# Side-chain substitutions in a minibinder against an AsnC-type protein

The target is an HTH asnC-type domain-containing protein from Marinibactrum halimedae: MNSFDMDRCDKAIIDSLQRDGKLTNQELATRVNLSPAPCLRRVKRLEKEGVIKGYTCLVNRVALGAHLLAFVQVSLNRHTIDATELFNEFVERCEQVIECYSTSGEYDYLLKVVAHDMVEMEDFLLHELMAMNVISTANTNFVLGERKHTTVIPDLRRKK

The starting binder is an 82-residue helical minibinder: SRLKEILERAKDDPIGAMAIAAAEIFQMAINGKDDGSYMEEAKKVFRELFKENKAEYQKAKDSGDPDDAAVAIISYVMKRYQ

Modelled complex:
């Protein structure tokens, strides 16, 4: 159940929609050389199967006042269920944390954090994150420049 | 030598180097694991970079770009942590 069987047309649909999710069904059908009806059926199937997880818009964080972006590597001081649940609960509630991953290596988690300014960032780190008392170390890497960001996932499937 | 790499970067990117030095100081303060000798050395490097590049820093600050994370970090650490 962990594999998805997609043909050439399905791939073309996904490639088009990953780059422009506002394409009408007719525009999409034209682009992938299908009639509108079969194109729509393929899109609906890809949605039902979970290949297409949804649609959203991309927003300029500066327009929302989120001027600072940082990646915070976090290690817990203990790996008990209570400490893990406390940390996960905090991450779920905290709007400033826009991504959280459990990772291998020296640290337990990687957070993607936004803030309006350094006052807000320091307050997050000291009075929210470290204040939980389950954090051993927090390593903050400020983003000084954005070189590349894409939501497009390349097709890395092996040929049959 | 992390501080030596910062000084090398300053030759071509003084604002970026200052921001990185400031971020080092900030990081040590947040974690409370201050190696007193290294923290003081980092502050010395930061102050020297700022003194040598004050005009360029001021020009970047005066540009008024709210997205300039480097200027924001430098300004905060200079005021908060010296």
């Amino acid at each position: 159940m962990n594999s998805f069987d997609m043909d050439r047309c399905d791939k073309a649909i996904i490639d088009s929609l990953q780059r422009d999710g506002k394409l009408t069904n007719q525009e999409l059908a034209t682009r992938v050389n299908l009639s509108p009806a079969p194109c729509l059926r393929r899109v609906k199937r890809l949605e039902k199967e979970g290949v297409i997880k949804g649609y959203t818009c991309l927003v300029n964080r500066v327009a929302l006042g989120a001027h600072l972006l940082a990646f915070v590597q976090v290690s817990l001081n203990r790996h008990t269920i209570d400490a893990t649940e406390l940390f996960n609960e905090f991450v779920e509630r905290c709007e400033q944390v826009i991504e959280c991953y459990s990772t291998s290596g020296e640290y337990d988690y990687l957070l993607k954090v936004v803030a309006h300014d350094m006052v807000e960032m320091e307050d997050f780190l000291l009075h929210e994150l470290m204040a939980m008392n389950v954090i051993s170390t927090a390593n903050t890497n400020f983003v000084l420049g954005e070189r590349k960001h894409t939501t497009v996932i390349p097709d890395l499937r092996r040929k049959k | 030598s992390r501080l030596k790499e910062i000084l090398e970067r300053a030759k071509d990117d003084p604002i970026g180097a200052m921001a990185i030095a400031a971020a080092e100081i900030f990081q040590m303060a947040i974690n409370g694991k201050d190696d007193g000798s290294y923290m003081e050395e980092a502050k010395k490097v930061f102050r020297e970079l700022f003194k040598e590049n004050k005009a360029e820093y001021q020009k970047a600050k005066d540009s008024g770009d709210p997205d300039d994370a480097a200027v924001a970090i430098i300004s905060y650490v200079m005021k908060r942590y010296q």

The target's site combines a strand, Ser136 to Phe142, whose backbone offers hydrogen bonds, with a helical surface where Met118, Val119, Leu125 and Leu126 surround the acidic Glu122. Binder helix 2 meets the strand through Gln27 and Asn31, and the hydrophobic surface through Phe26 and Ile30. Binder helix 4 directs Tyr76, Arg80 and Tyr81 at target Glu122.

All structures and effects on binding here are computed, not measured. Each mutant is compared with its parent, the best design so far.

## A69Y

A69Y is predicted to diminish binding sharply. Binder Ala69, on helix 4, only grazes target Leu68, Val143 and Leu144. The mutant cannot be placed reliably, suggesting that this gap is too small for an aromatic ring.

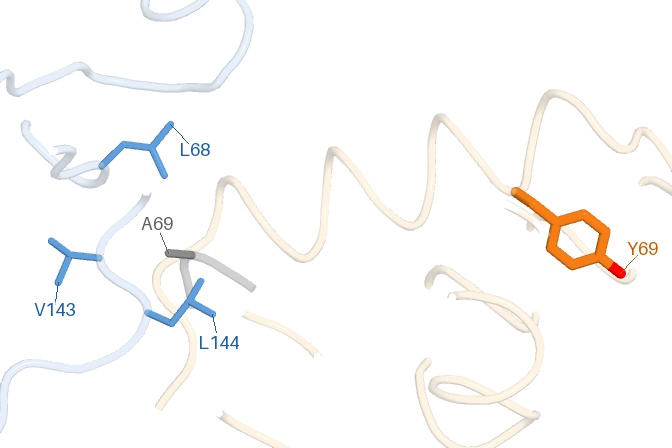
A69Y overlaid on the parent's pose, with the old side chain gray, the new one orange, and target Leu68, Val143 and Leu144 blue. The close-ups each come from a single predicted structure, whose polar contacts are dashed; the discussion ignores those that don't recur across predictions.

## P66Y, A70S, Y76F and R80P

Together, P66Y, A70S, Y76F and R80P are inferior by the score. Binder loop residue Tyr66 adds contact with target Val62, but target Glu122 loses its salt bridge to Arg80 and its hydrogen bonds from Tyr76 and Tyr81. Stripping a carboxylate of its partners is a plausible cost, and proline may also distort helix 4.

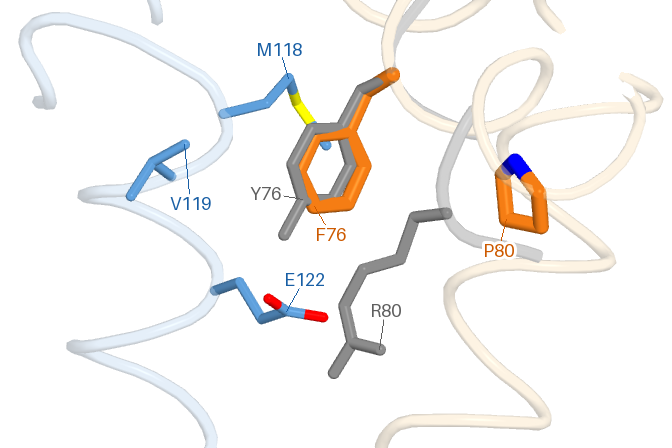
Y76F and R80P beside target Met118, Val119 and Glu122.

## F26Y, K33R, A72M and Y76F

The mutant carrying F26Y, K33R, A72M and Y76F is predicted to bind more weakly. Binder Tyr26 gains a hydrogen bond to target Glu122 but leaves Leu125, while binder positions 76 and 81 lose their bonds to that glutamate. New packing by binder Met72 against target His67, Leu68 and Asp117 apparently does not compensate.

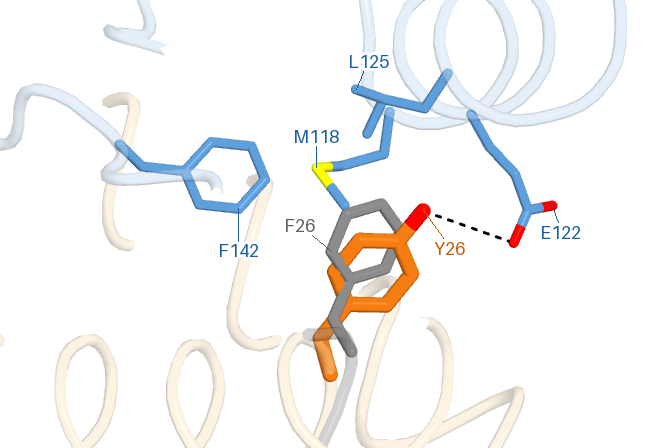
F26Y among target Met118, Glu122, Leu125 and Phe142.

## A70L

A70L is predicted to destabilize the complex. On helix 4, leucine rests against target Leu144, which alanine hardly reaches, but binder Pro66 loses contact with target His67. The extra bulk may push the neighboring loop away.

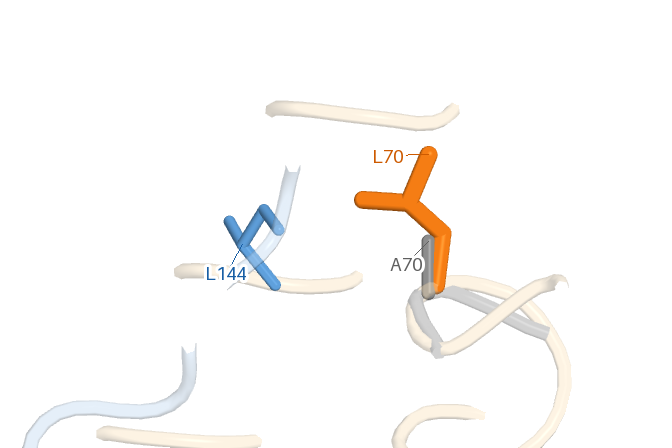
A70L next to target Leu144.

## Q27V, D67M, A69M and I73M

With Q27V, D67M, A69M and I73M, the design is far less likely to bind, by the model. No dependable bound arrangement emerges. Valine cannot reproduce the hydrogen bonds from binder Gln27 to the target strand, and methionine may crowd binder position 69, but neither effect is isolated.

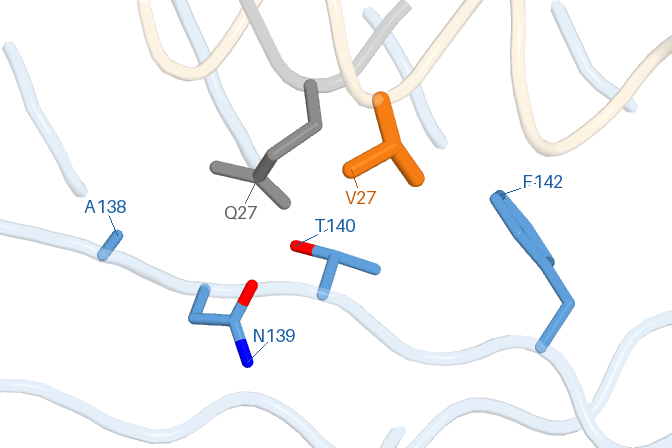
Q27V with target Ala138, Asn139, Thr140 and Phe142.

## Q27N

Q27N is predicted to boost binding, and this mutant becomes the parent. Binder Gln27 hydrogen-bonds to the backbone of target Ala138 and Thr140. Asparagine, one methylene shorter, keeps only the Thr140 bond but lies against Thr140 as well as Asn139. The shorter amide may fit the strand more closely and lose less freedom on binding, which could outweigh a lost hydrogen bond.

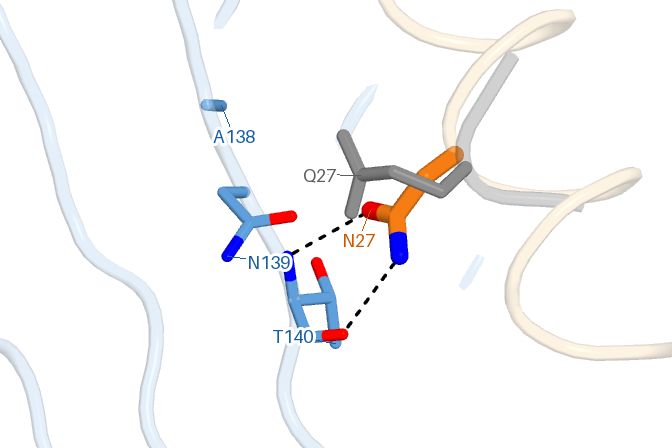
Q27N alongside target Ala138, Asn139 and Thr140.

## A23R, N27H, D67A and A69G

Combining A23R, N27H, D67A and A69G gives a mutant that is far inferior by the score. On helix 2, Arg23 gains hydrogen bonds to target Asn139 and the Thr140 backbone, but binder His27 loses its hold on Thr140. Binder Ala67 only brushes target Val62, and glycine may loosen helix 4. Any of these changes could contribute.

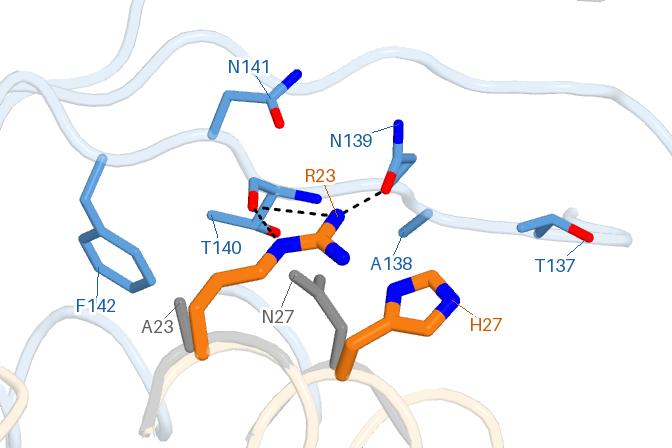
N27H and A23R along target residues Thr137 to Phe142.

## N31F, K33M, I73M and Y81I

Much weaker binding is predicted for N31F, K33M, I73M and Y81I. Binder Phe31 reaches target Leu125 and Met130 but gives up asparagine's hydrogen bond to the Ala138 backbone. Binder Ile81 likewise cannot bond to target Glu122. Added hydrophobic contact seems a poor exchange for these polar links.

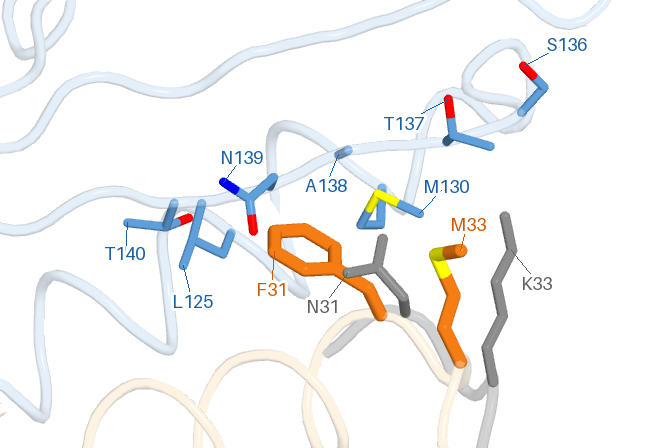
N31F and K33M near target Leu125, Met130 and Ser136 to Thr140.

## F26W, I30M, N31P and K33L

By the model, F26W, I30M, N31P and K33L make binding far less likely. The complex is too uncertain for its contacts to be read. Proline removes the amide that bonds to target Ala138 and may disrupt helix 2, while tryptophan may overfill the space that binder Phe26 occupies.

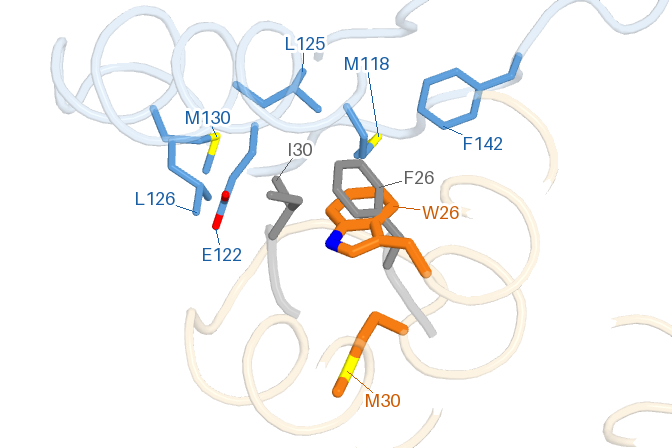
F26W and I30M with target Met118, Leu125, Leu126 and Phe142.

## I73F

I73F alone is predicted to diminish binding. On helix 4, the ring keeps isoleucine's contact with target Phe142 and adds Met118. However, binder Ala23 loses target Phe142, and binder Pro66 loses target His67. As at position 70, a larger side chain appears to gain local contact at the expense of the wider fit.

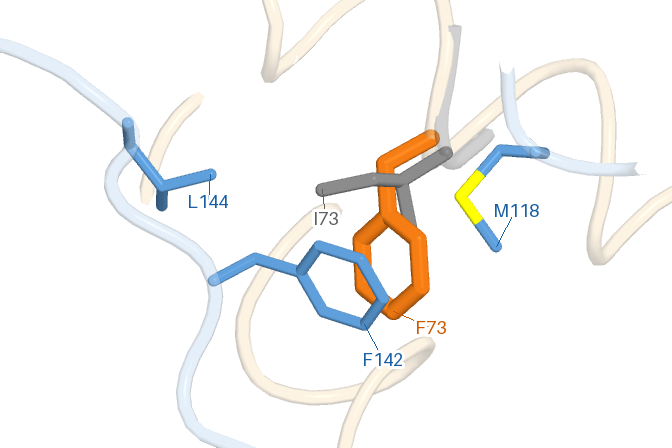
I73F beside target Met118, Phe142 and Leu144.

## N27Q, M39S, N53H and S75D

The N27Q, M39S, N53H and S75D mutant is inferior by the score. Restored binder Gln27 hydrogen-bonds to target Asn139 and the Thr140 backbone, but no longer nestles against Thr140. This agrees with a preference for asparagine, although the other substitutions, which make no lasting target contact, could affect the binder's fold.

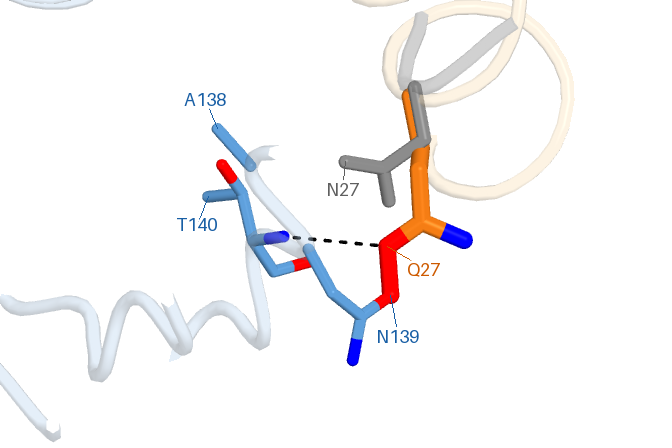
N27Q facing target Ala138, Asn139 and Thr140.

## F26G, I30L, D67F and R80E

F26G, I30L, D67F and R80E are predicted to destabilize the complex severely, and no trustworthy pose results. Glycine deletes the ring that bridges target Met118, Leu125 and Phe142, while binder Glu80 replaces the salt-bridge partner of target Glu122 with a like charge. Both are plausible causes.

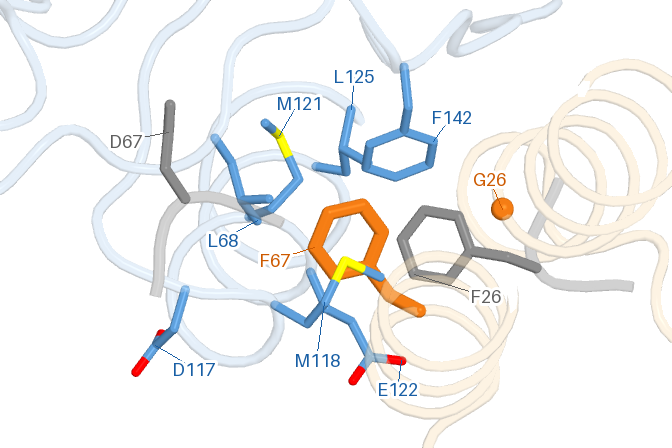
F26G and D67F overlaid on the parent's pose, near target Leu68, Met118, Leu125 and Phe142.

## A23Q, S63A, D68Y and I73V

The mutant with A23Q, S63A, D68Y and I73V is predicted to bind more tightly and becomes the parent, retaining Q27N. Where binder Ala23 simply touches target Phe142, Gln23 hydrogen-bonds to Asn141 and to the backbone of Thr140 and Phe142. On helix 4, Tyr68 lies against target His67 and Leu68, where aspartate has no stable contact.

The smaller binder Val73 still meets target Phe142, and binder Ala63 stays off the interface. Elsewhere, binder Asn27 gains a hydrogen bond to target Asn139 and binder Ala69 settles against target Leu144, while binder Pro66 and Asp67 lose their packing. The strand bonds and aromatic contact probably help, but the credit belongs to the set.

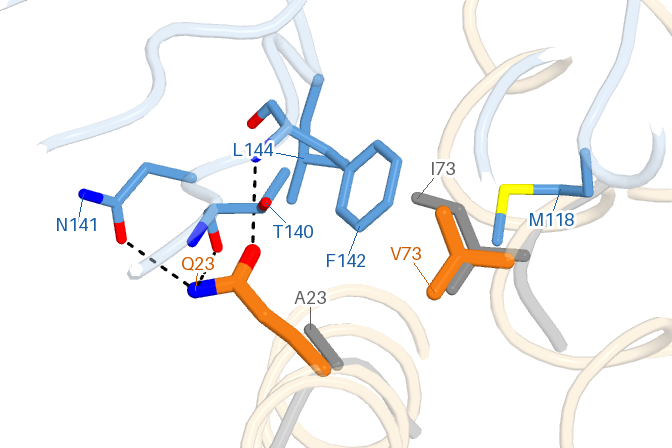
A23Q and I73V with target Met118, Thr140, Asn141, Phe142 and Leu144.

## D65E

D65E is predicted to leave binding essentially unchanged, and it is not carried forward. Neither acid at this binder loop position engages the target steadily, and the charge is preserved.

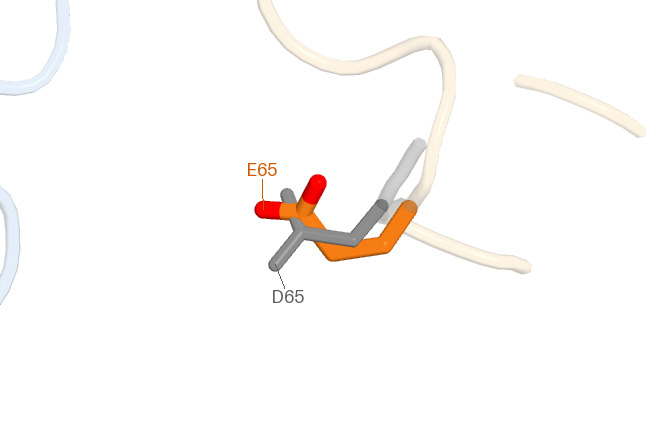
D65E, with no target residue near enough to draw.

## F26R, P66Y, Y76H and R80K

Introducing F26R, P66Y, Y76H and R80K is predicted to diminish binding greatly. Target Glu122 keeps partners in binder His76 and Lys80 and gains a salt bridge from Arg26. Yet binder positions 26 and 30 both lose target Leu125, and binder Gln23 loses its bonds to target Thr140 and Asn141. An extra charge pair apparently cannot replace that packing and strand recognition.

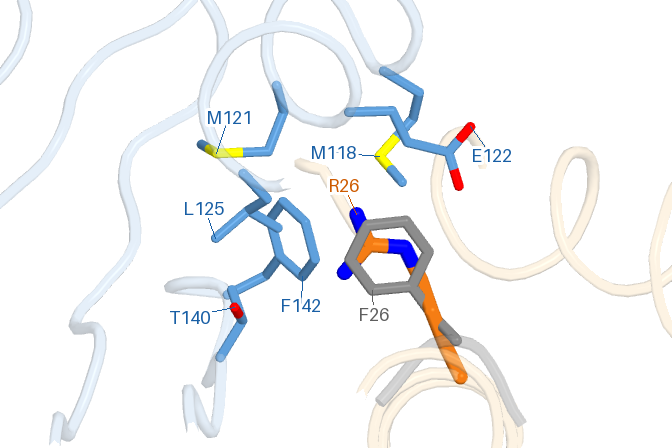
F26R among target Met118, Glu122, Leu125 and Phe142.

## Q23M, N27T, I30A and R80K

By the score, Q23M, N27T, I30A and R80K together are far inferior to the parent. Binder Met23 preserves packing against target Asn141 and Phe142 but none of glutamine's hydrogen bonds. Binder Thr27 loses the bond to target Asn139, and binder Ala30 is too short to pack against target Leu125 and Leu126. Polar and hydrophobic losses probably both matter.

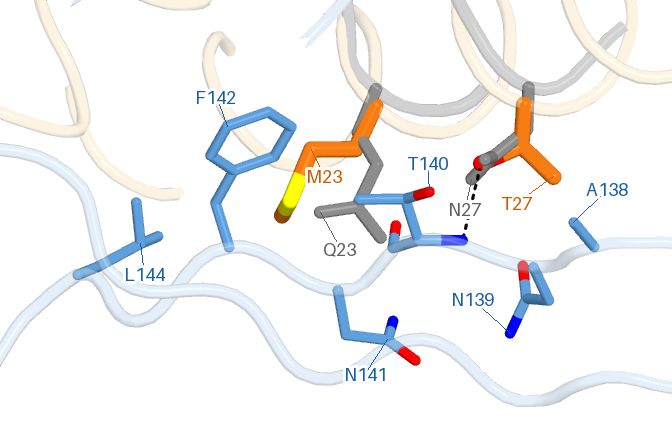
Q23M and N27T along target Ala138 to Phe142, with Leu144.

## The resulting design

The best design carries A23Q, Q27N, S63A, D68Y and I73V. Its interface is modelled with confidence, and it is far superior to the start by the score.

Its sequence is: SRLKEILERAKDDPIGAMAIAAQEIFNMAINGKDDGSYMEEAKKVFRELFKENKAEYQKAKDAGDPDYAAVAVISYVMKRYQ

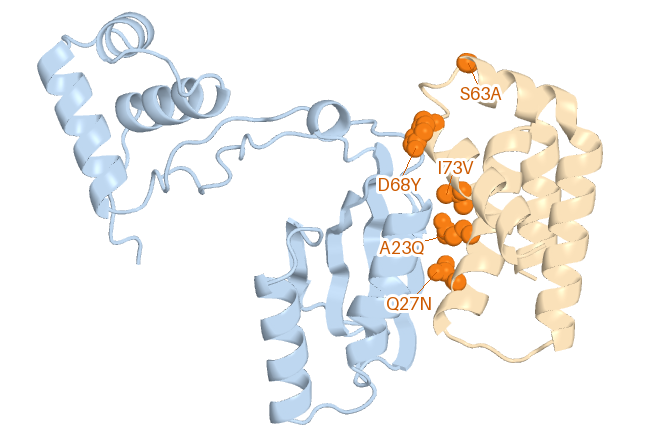
The final complex, with the target pale blue, the binder pale orange and side chains that differ from the start as orange spheres.

## What this target wants from a binder

The predictions favor a row of amides on helix 2, Gln23, Asn27 and Asn31, hydrogen-bonded to the target strand's backbone. Only the preference for asparagine over glutamine at 27 is isolated by a single substitution. Beside this row, binder Phe26 and Ile30 supply hydrophobic cover for target Met118, Leu125, Leu126 and Phe142.

On helix 4, the favored designs surround target Glu122 with hydroxyls from Tyr76 and Tyr81 and a positive charge from Arg80. The best also places an aromatic Tyr68 against target His67 and Leu68, with alanines at binder positions 69 and 70 and a compact valine at 73.

The predictions disfavor added bulk at 69, 70 or 73. Less directly, the combined mutants argue against proline in the contacting helices, replacing binder Phe26, and trading hydrogen bonds to the target's strand or Glu122 for more hydrophobic contact.